# A minibinder against a bacterial DUF1353 protein: design review

The target is a bacterial DUF1353 domain-containing protein: MGNGIFSGNPKTEWLSDKGSDRDMRVLDAFWYIDPAGRRWDAPAGTIINGASIPRTLWSSVGSPYTGDYRRAALVHDAAMGKEGIRRADADTMFYYACLAGGCSLLQAKMLYAGVRVGAWASNTQVLSMDPAAQLPDGYRLPGQQSPRELEVRARYTVIANQLMATSDNFADIERVVNKNLGTPPGP

The starting design is a 91-residue minibinder: SGSTQELQVIVDSEGMSVEEVEERLRELVPELLRDAGIEPDYDKPIRIKDKGDFWVVQHRGPLYVIYLFVHRNKGKLQVVVYILELNPINQ

Here is the predicted structure of the unmutated complex.
Amino acid sequence: MGNGIFSGNPKTEWLSDKGSDRDMRVLDAFWYIDPAGRRWDAPAGTIINGASIPRTLWSSVGSPYTGDYRRAALVHDAAMGKEGIRRADADTMFYYACLAGGCSLLQAKMLYAGVRVGAWASNTQVLSMDPAAQLPDGYRLPGQQSPRELEVRARYTVIANQLMATSDNFADIERVVNKNLGTPPGP
Amino acid sequence: SGSTQELQVIVDSEGMSVEEVEERLRELVPELLRDAGIEPDYDKPIRIKDKGDFWVVQHRGPLYVIYLFVHRNKGKLQVVVYILELNPINQ
Repeated sequence: MGNGIFSGNPKTEWLSDKGSDRDMRVLDAFWYIDPAGRRWDAPAGTIINGASIPRTLWSSVGSPYTGDYRRAALVHDAAMGKEGIRRADADTMFYYACLAGGCSLLQAKMLYAGVRVGAWASNTQVLSMDPAAQLPDGYRLPGQQSPRELEVRARYTVIANQLMATSDNFADIERVVNKNLGTPPGP
Repeated sequence: SGSTQELQVIVDSEGMSVEEVEERLRELVPELLRDAGIEPDYDKPIRIKDKGDFWVVQHRGPLYVIYLFVHRNKGKLQVVVYILELNPINQ
């Protein structure tokens, strides 16, 4: 049963490019074994960049490099760089890895919503804001609030609100998320 | 009254057709603007894009933009509202 087991504490180094300060290199092999016994590897030399959760959501869920979910974010990000990994499987693993790292159930639900919205955002070329959402010349939105970023935040907000009333059963959590985001892309 | 306001609204949609939902959304836009202290520009269009279980509503006035991001769930509309008061590039 349990929430799985990490190999230990990761050893990483920041890469020096200021424009890519969130990029890290894994120095020693690191892994997570999920509750079903599946091993999720981050081999030495793996480059991770925190892309699992859209940056516009970091103020709501936290940066992938802080908090009790850092190890979960590392293995999830490593999984995103591998061929043959179904995104849905990696996102499910992330939920349990967050719990194994010390997140509360509520926090793990919110972080799961974050990576699932991230997956949706990666596939939303068809669902993006229409051209009518373009700003007129001479105007700007405050900060980094493009129409696409607003849609990502809105989708997350709706899901997060529903998950506050959802049981801690993962099947129920997944059902709520899939209802709001549609079926994940096929294999 | 900053440059961005964010709020959420829940609207009962039990039994509504898509057309009825969209009409309610068109009514909601000026209500939200007035509640925020912004006079609606009734000469500018309210555009609605239906993305299946999700609607995007945009209405652009002379110095504002309002977005509604609308999800229908269990007979209710969860509406995330952004009201942006636009700043000229030269402050």

The site has two parts. A target helix presents L150, A154, T157 and V158 among the charged E151, R153 and R155, with K179 and N180 nearby. A long, mostly looped stretch from L127 to Q145 presents M129, L135, Y139, R140 and L141. The binder meets both with its strands and loops. Residues numbered 120 and above are always the target's, and lower numbers are the binder's.

All structures and binding effects here are computed predictions, not laboratory measurements. Each round makes one or more swaps in the parent, the best design so far, and is compared with it.

## The helix face and its margins

Round 1 combines Y67F, F69K and Y82W. All three original rings rest on target L150, and F69 also meets E151 and A154. Predicted affinity falls sharply, and the variant has no reliable placement on the target. A charge in this aromatic cluster may be costly, but the lost hydroxyl at 67 and the larger ring at 82 could also contribute.

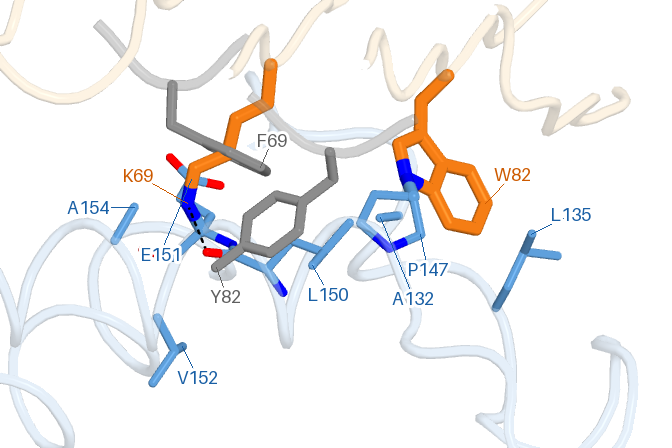
F69K and Y82W, with old side chains in gray, new ones in orange and target residues, including L150, E151 and A154, in blue. In every panel, a dashed line is a polar contact in that particular model; only those that persist from model to model count as bonds in the text.

Round 2 makes F69R alone, replacing the ring that lies over L150, E151 and A154. The swap is predicted to impair binding severely, again leaving the bound arrangement uncertain. Although arginine could in principle pair with E151, the patch appears to prefer a nonpolar ring.

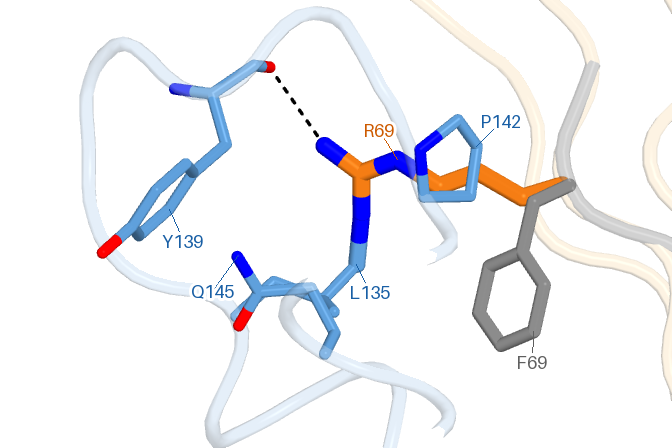
F69R, with the old binder laid onto the new pose and target L135, Y139, P142 and Q145 drawn.

Round 3 tries L84E, at a leucine that only grazes target L141, P142, Q145 and L150. Predicted affinity falls. There is no dependable model of the new contacts, but a carboxylate probably pays to shed water among these largely nonpolar neighbours.

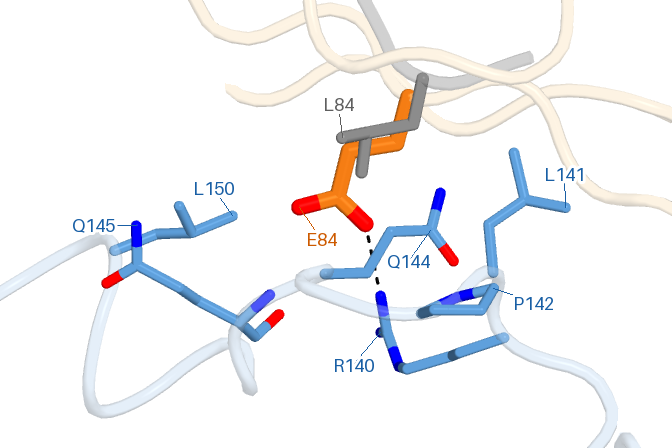
L84E beside target L141, P142, Q145 and L150.

Round 4 brings together E6W, K49L and Y82L. In the parent, E6 forms a salt bridge with R153, K49 brushes S128 and D130, and Y82 leans on L150. A large loss of predicted affinity follows, so the starting design remains the parent. The complex cannot be modelled with confidence, though the loss of an ion pair and of a ring are both plausible causes.

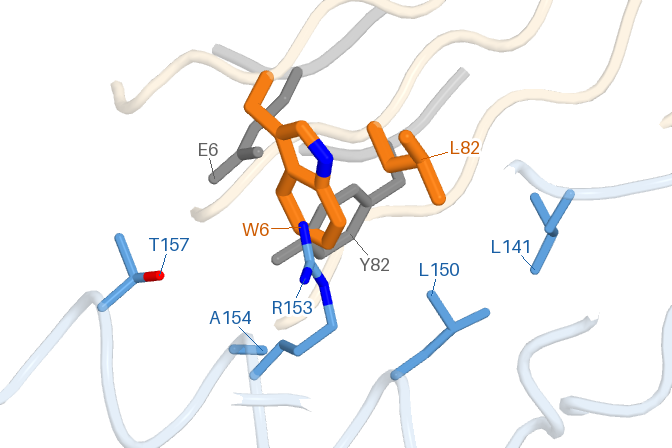
E6W and Y82L near target L150, R153, A154 and T157.

## The long loop and the adjoining helix

Round 5 makes R60V in the third strand. The arginine hydrogen bonds to the backbone of target A132, A133 and Q134 and lies against L135. Predicted affinity rises sharply, and this variant becomes the parent. V60 gives up those bonds and sits against P136. A compact side chain that favors strands may suit the loop better than a long, charged one whose hydrogen bonds must compete with water.

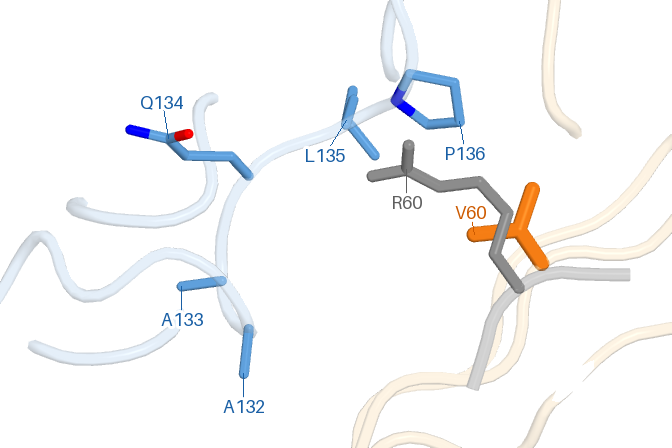
R60V beside the target stretch from A132 to P136.

Round 6 tests V65M, where the valine makes only glancing contact with L135 and L141. The swap is predicted to impair binding. Methionine reaches P131 and L141, while K51 gains contact with L127 and Q58 bonds to the M129 backbone. However, L84 loses its contact with L141, so the longer side chain may be displacing useful packing.

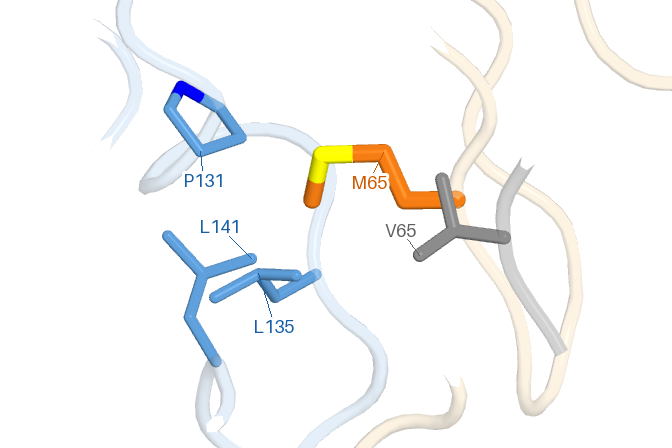
V65M among target P131, L135 and L141.

Round 7 removes a hydroxyl with Y82F, on a ring that contacts L150. Predicted affinity is essentially unchanged, and the parent keeps its tyrosine. F82 still meets L150 and also touches R153, suggesting that the hydroxyl contributes little.

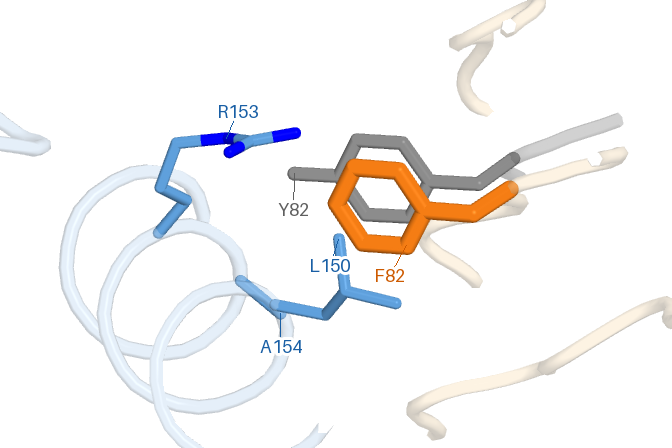
Y82F with target L150, R153 and A154.

Round 8 introduces L86Y at a loop leucine resting on target Y139. Predicted affinity drops. The tyrosine keeps that contact and adds L135, but the backbone hydrogen bond between binder N87 and target R140 disappears. The larger ring probably nudges the two backbones apart.

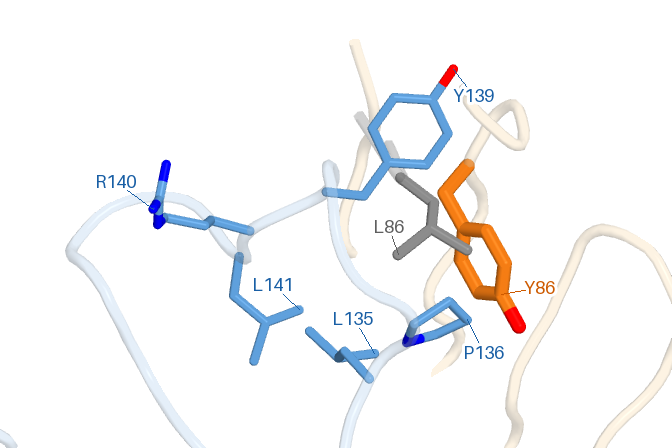
L86Y with target L135, P136, Y139, R140 and L141.

Round 9 combines F69Y, E85A and L86K. F69 covers L150, E151 and A154, E85 skims R140 and P142, and L86 contacts Y139. Together the swaps are predicted to impair binding greatly. Y69 and K86 keep the old partners, A85 grazes Y139, and Y82 gains a bond to the L150 backbone. Yet the backbone bonds from N87 to R140 and from I89 to G138 are lost, along with the contact between L84 and P142. A loosened loop could explain the result, though no single swap can be blamed.

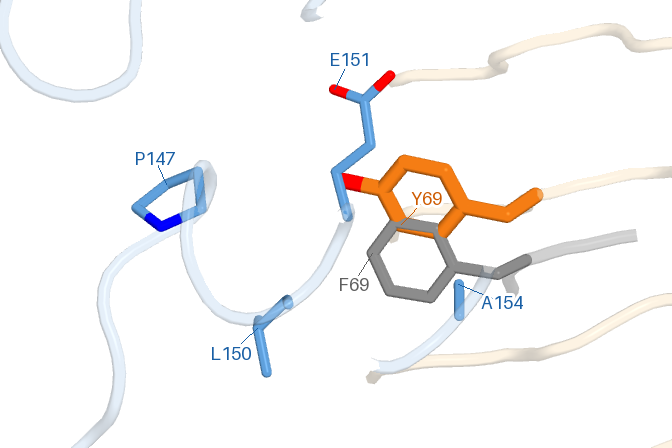
F69Y against target P147, L150, E151 and A154.

Round 10 makes F54Q, V60N and F69A. F54 lies along R155, V60 touches P136, and F69 covers the patch around L150. Predicted affinity falls steeply, and no trustworthy bound arrangement emerges. Removing so much nonpolar surface from both parts of the site is the likely cost.

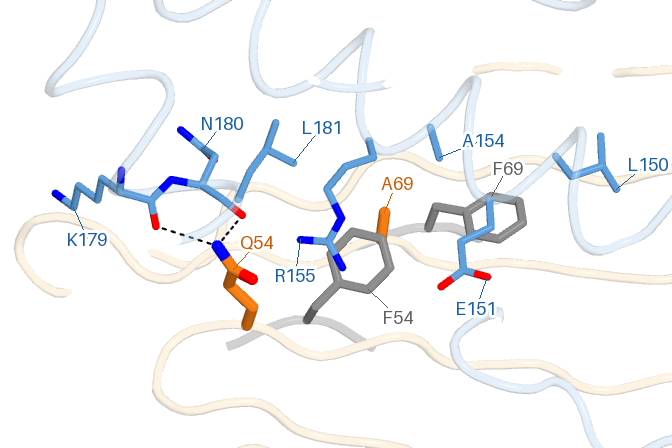
F54Q and F69A with target L150, E151, A154, R155 and N180.

## Around target L127, E151 and R140

Round 11 reverses a charge with K51D. The lysine forms a salt bridge with E151 but also sits near the positive R155. The swap is predicted to improve binding and joins R60V in the parent. D51 and V56 both gain contact with L127, and Q58 bonds to the M129 backbone. The benefit may come from this closer seating on the target loop, or from relief of repulsion with R155.

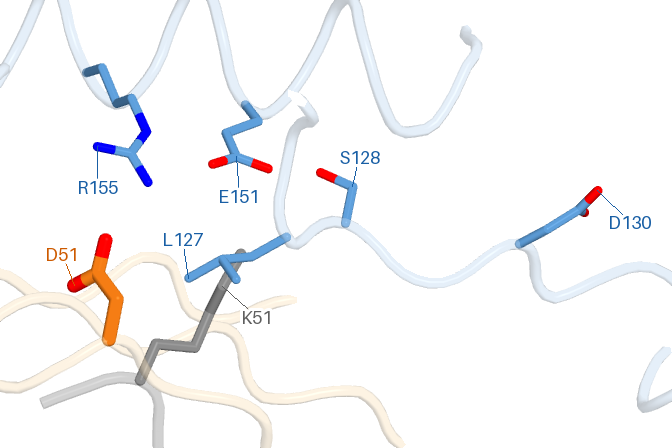
K51D with target L127, S128, D130, E151 and R155.

Round 12 applies D51K, H71A and N87E. D51 touches L127, while H71 contacts V158 and N180 and hydrogen bonds to Q162 and N180. N87 pairs its backbone with that of R140 and touches P142. Predicted affinity rises, and all three swaps carry forward.

The restored K51 stays on L127, A71 keeps only V158, and V56 and F69 both gain S128. E87 retains the asparagine's contacts and adds packing and a salt bridge with R140. That ion pair is an appealing explanation, but its effect is not isolated. The return to lysine suggests that position 51 need not be acidic.

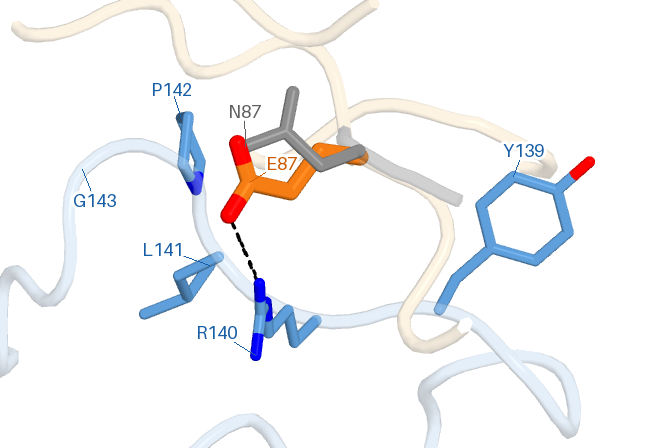
N87E beside target Y139, R140, L141 and P142.

Round 13 combines F69H, N73T and E87W. F69 now touches S128 as well as its helix patch, N73 contacts Q162 and bonds to K179, and E87 pairs with R140. The predicted loss of affinity is large. H69 keeps E151 and A154 but leaves S128 and L150, and Y67 also loses L150 as L84 shifts there from L141. T73 bonds to Q162. W87 keeps the backbone bond without the salt bridge, while E6 gains a bridge to R153. Poorer aromatic cover of L150 and the missing charge at 87 may both matter.

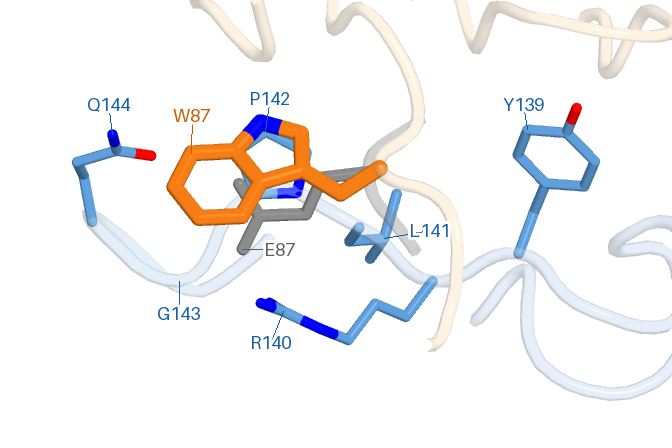
E87W beside the target loop from Y139 to Q144.

Round 14 alters the same positions with F69R, N73G and E87Q, replacing the ring on L150, the amide bonded to K179 and the acid paired with R140. Binding is predicted to be much weaker, and the binder's placement is too uncertain to read contacts. F69R was very damaging alone in round 2 and may be enough to account for this.

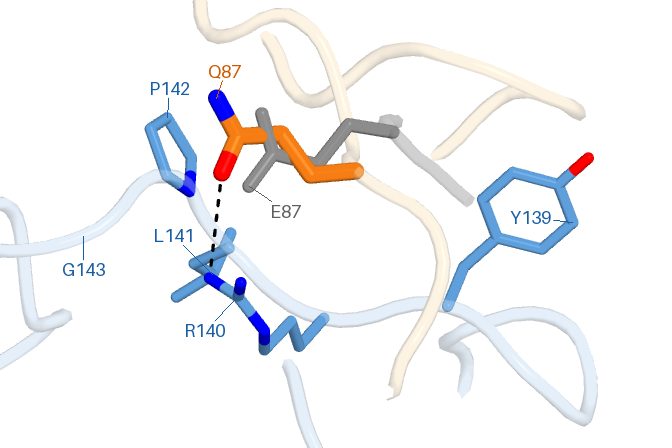
E87Q with target Y139, R140, L141 and P142.

Round 15 makes F69W alone, enlarging the ring that meets S128, L150, E151 and A154. Predicted affinity falls. Tryptophan holds the helix contacts, but both it and V56 lose S128. An aromatic ring seems easier to accommodate than arginine, although the extra bulk may push the target loop away.

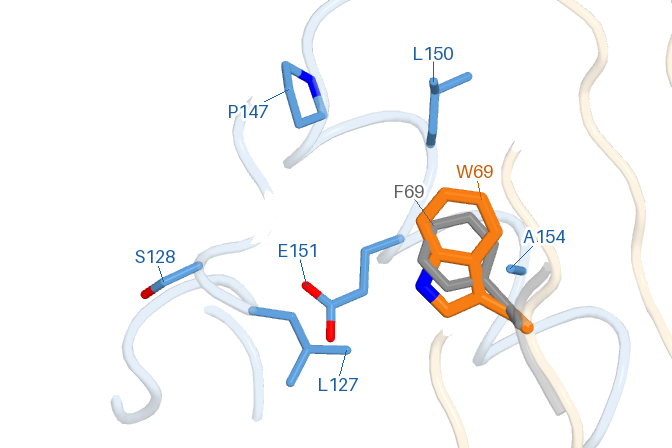
F69W among target L127, S128, L150, E151 and A154.

## The third strand and the binder's outer loops

Round 16 groups D43S, Q58E and P62R. D43 has no lasting target contact, and P62 just brushes P136. Q58 lies against M129 and hydrogen bonds to its backbone and to Q134. The set is predicted to impair binding severely.

None of the new side chains holds a contact. R47 and K49 leave M129, Q8 loses its bond to N161, and F54 and V56 gain contacts along Q134 to P136, suggesting a rearranged interface. Glutamate cannot donate hydrogen bonds as glutamine does, which makes Q58E a suspect, though it is not tested alone.

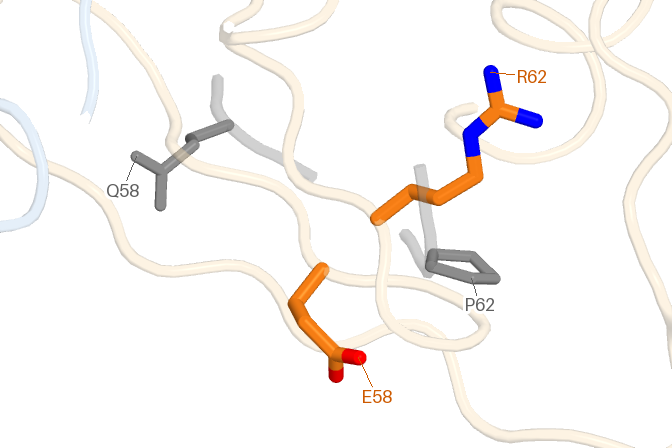
Q58E and P62R, with the old binder laid onto the new pose and no target residue near enough to draw.

Round 17 tries K74I, at a loop lysine in marginal contact with K179. Predicted affinity holds about level, and the swap is not kept. The isoleucine finds no consistent partner, so this position probably lies outside the working interface.

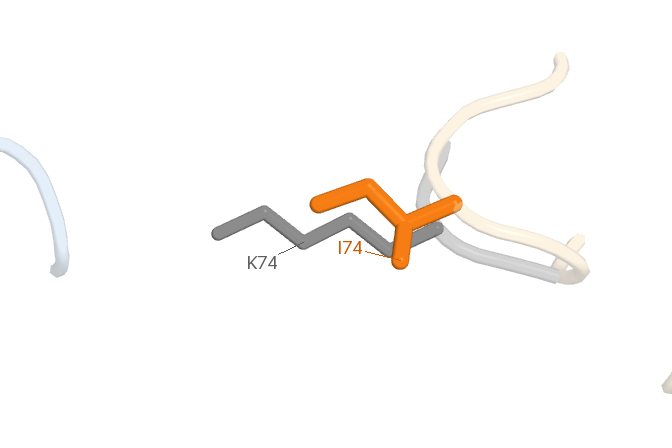
K74I, with no target residue close enough to be shown.

Round 18 adds a hydroxyl with F54Y, on the ring that lies along R155. There is no clear change in predicted affinity, and the parent stands. Y54 keeps R155, touches W120 and E151, and hydrogen bonds to E151, which also regains its salt bridge with K51. Meanwhile V56 loses L127 and S128, and F69 loses S128. The gains and losses may simply cancel.

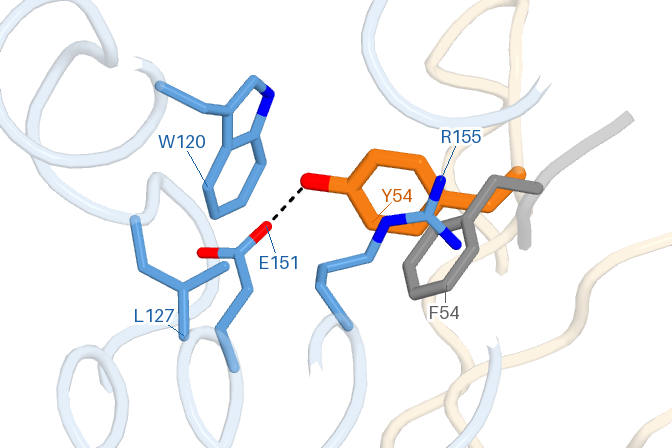
F54Y with target W120, L127, E151 and R155.

## The interface as a whole

The best design overall comes from round 12: SGSTQELQVIVDSEGMSVEEVEERLRELVPELLRDAGIEPDYDKPIRIKDKGDFWVVQHVGPLYVIYLFVARNKGKLQVVVYILELEPINQ

It differs from the start by R60V, H71A and N87E. Its predicted affinity is far higher, and its interface is modelled with confidence.

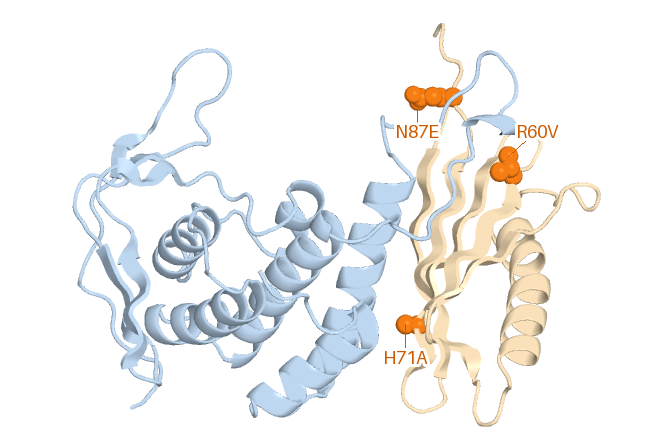
The whole final complex, with the target in pale blue, the binder in pale orange and the side chains changed by R60V, H71A and N87E as orange spheres.

On the target helix, the predictions favor aromatic cover of L150 by binder positions 67, 69 and 82. Phenylalanine is preferred at 69: arginine and tryptophan each lower predicted affinity, as does every combination that replaces it. Positions 54 and 82 accept either phenylalanine or tyrosine, and a small alanine at 71 is compatible with V158.

Along the target loop, they favor aliphatic side chains of modest size, with valine at 60 and 65 and leucine at 84 and 86. Glutamine at 58, bonding to M129, and glutamate at 87, pairing with R140, also look useful, though that evidence comes from combined swaps. Position 51 can reach L127 with either charge.

The predictions argue against charge at 69 or 84, arginine at 60, and extra bulk at 65, 69 or 86. They also disfavor variants that break the backbone bonds from binder 87 and 89 to target R140 and G138, even when new contacts appear elsewhere.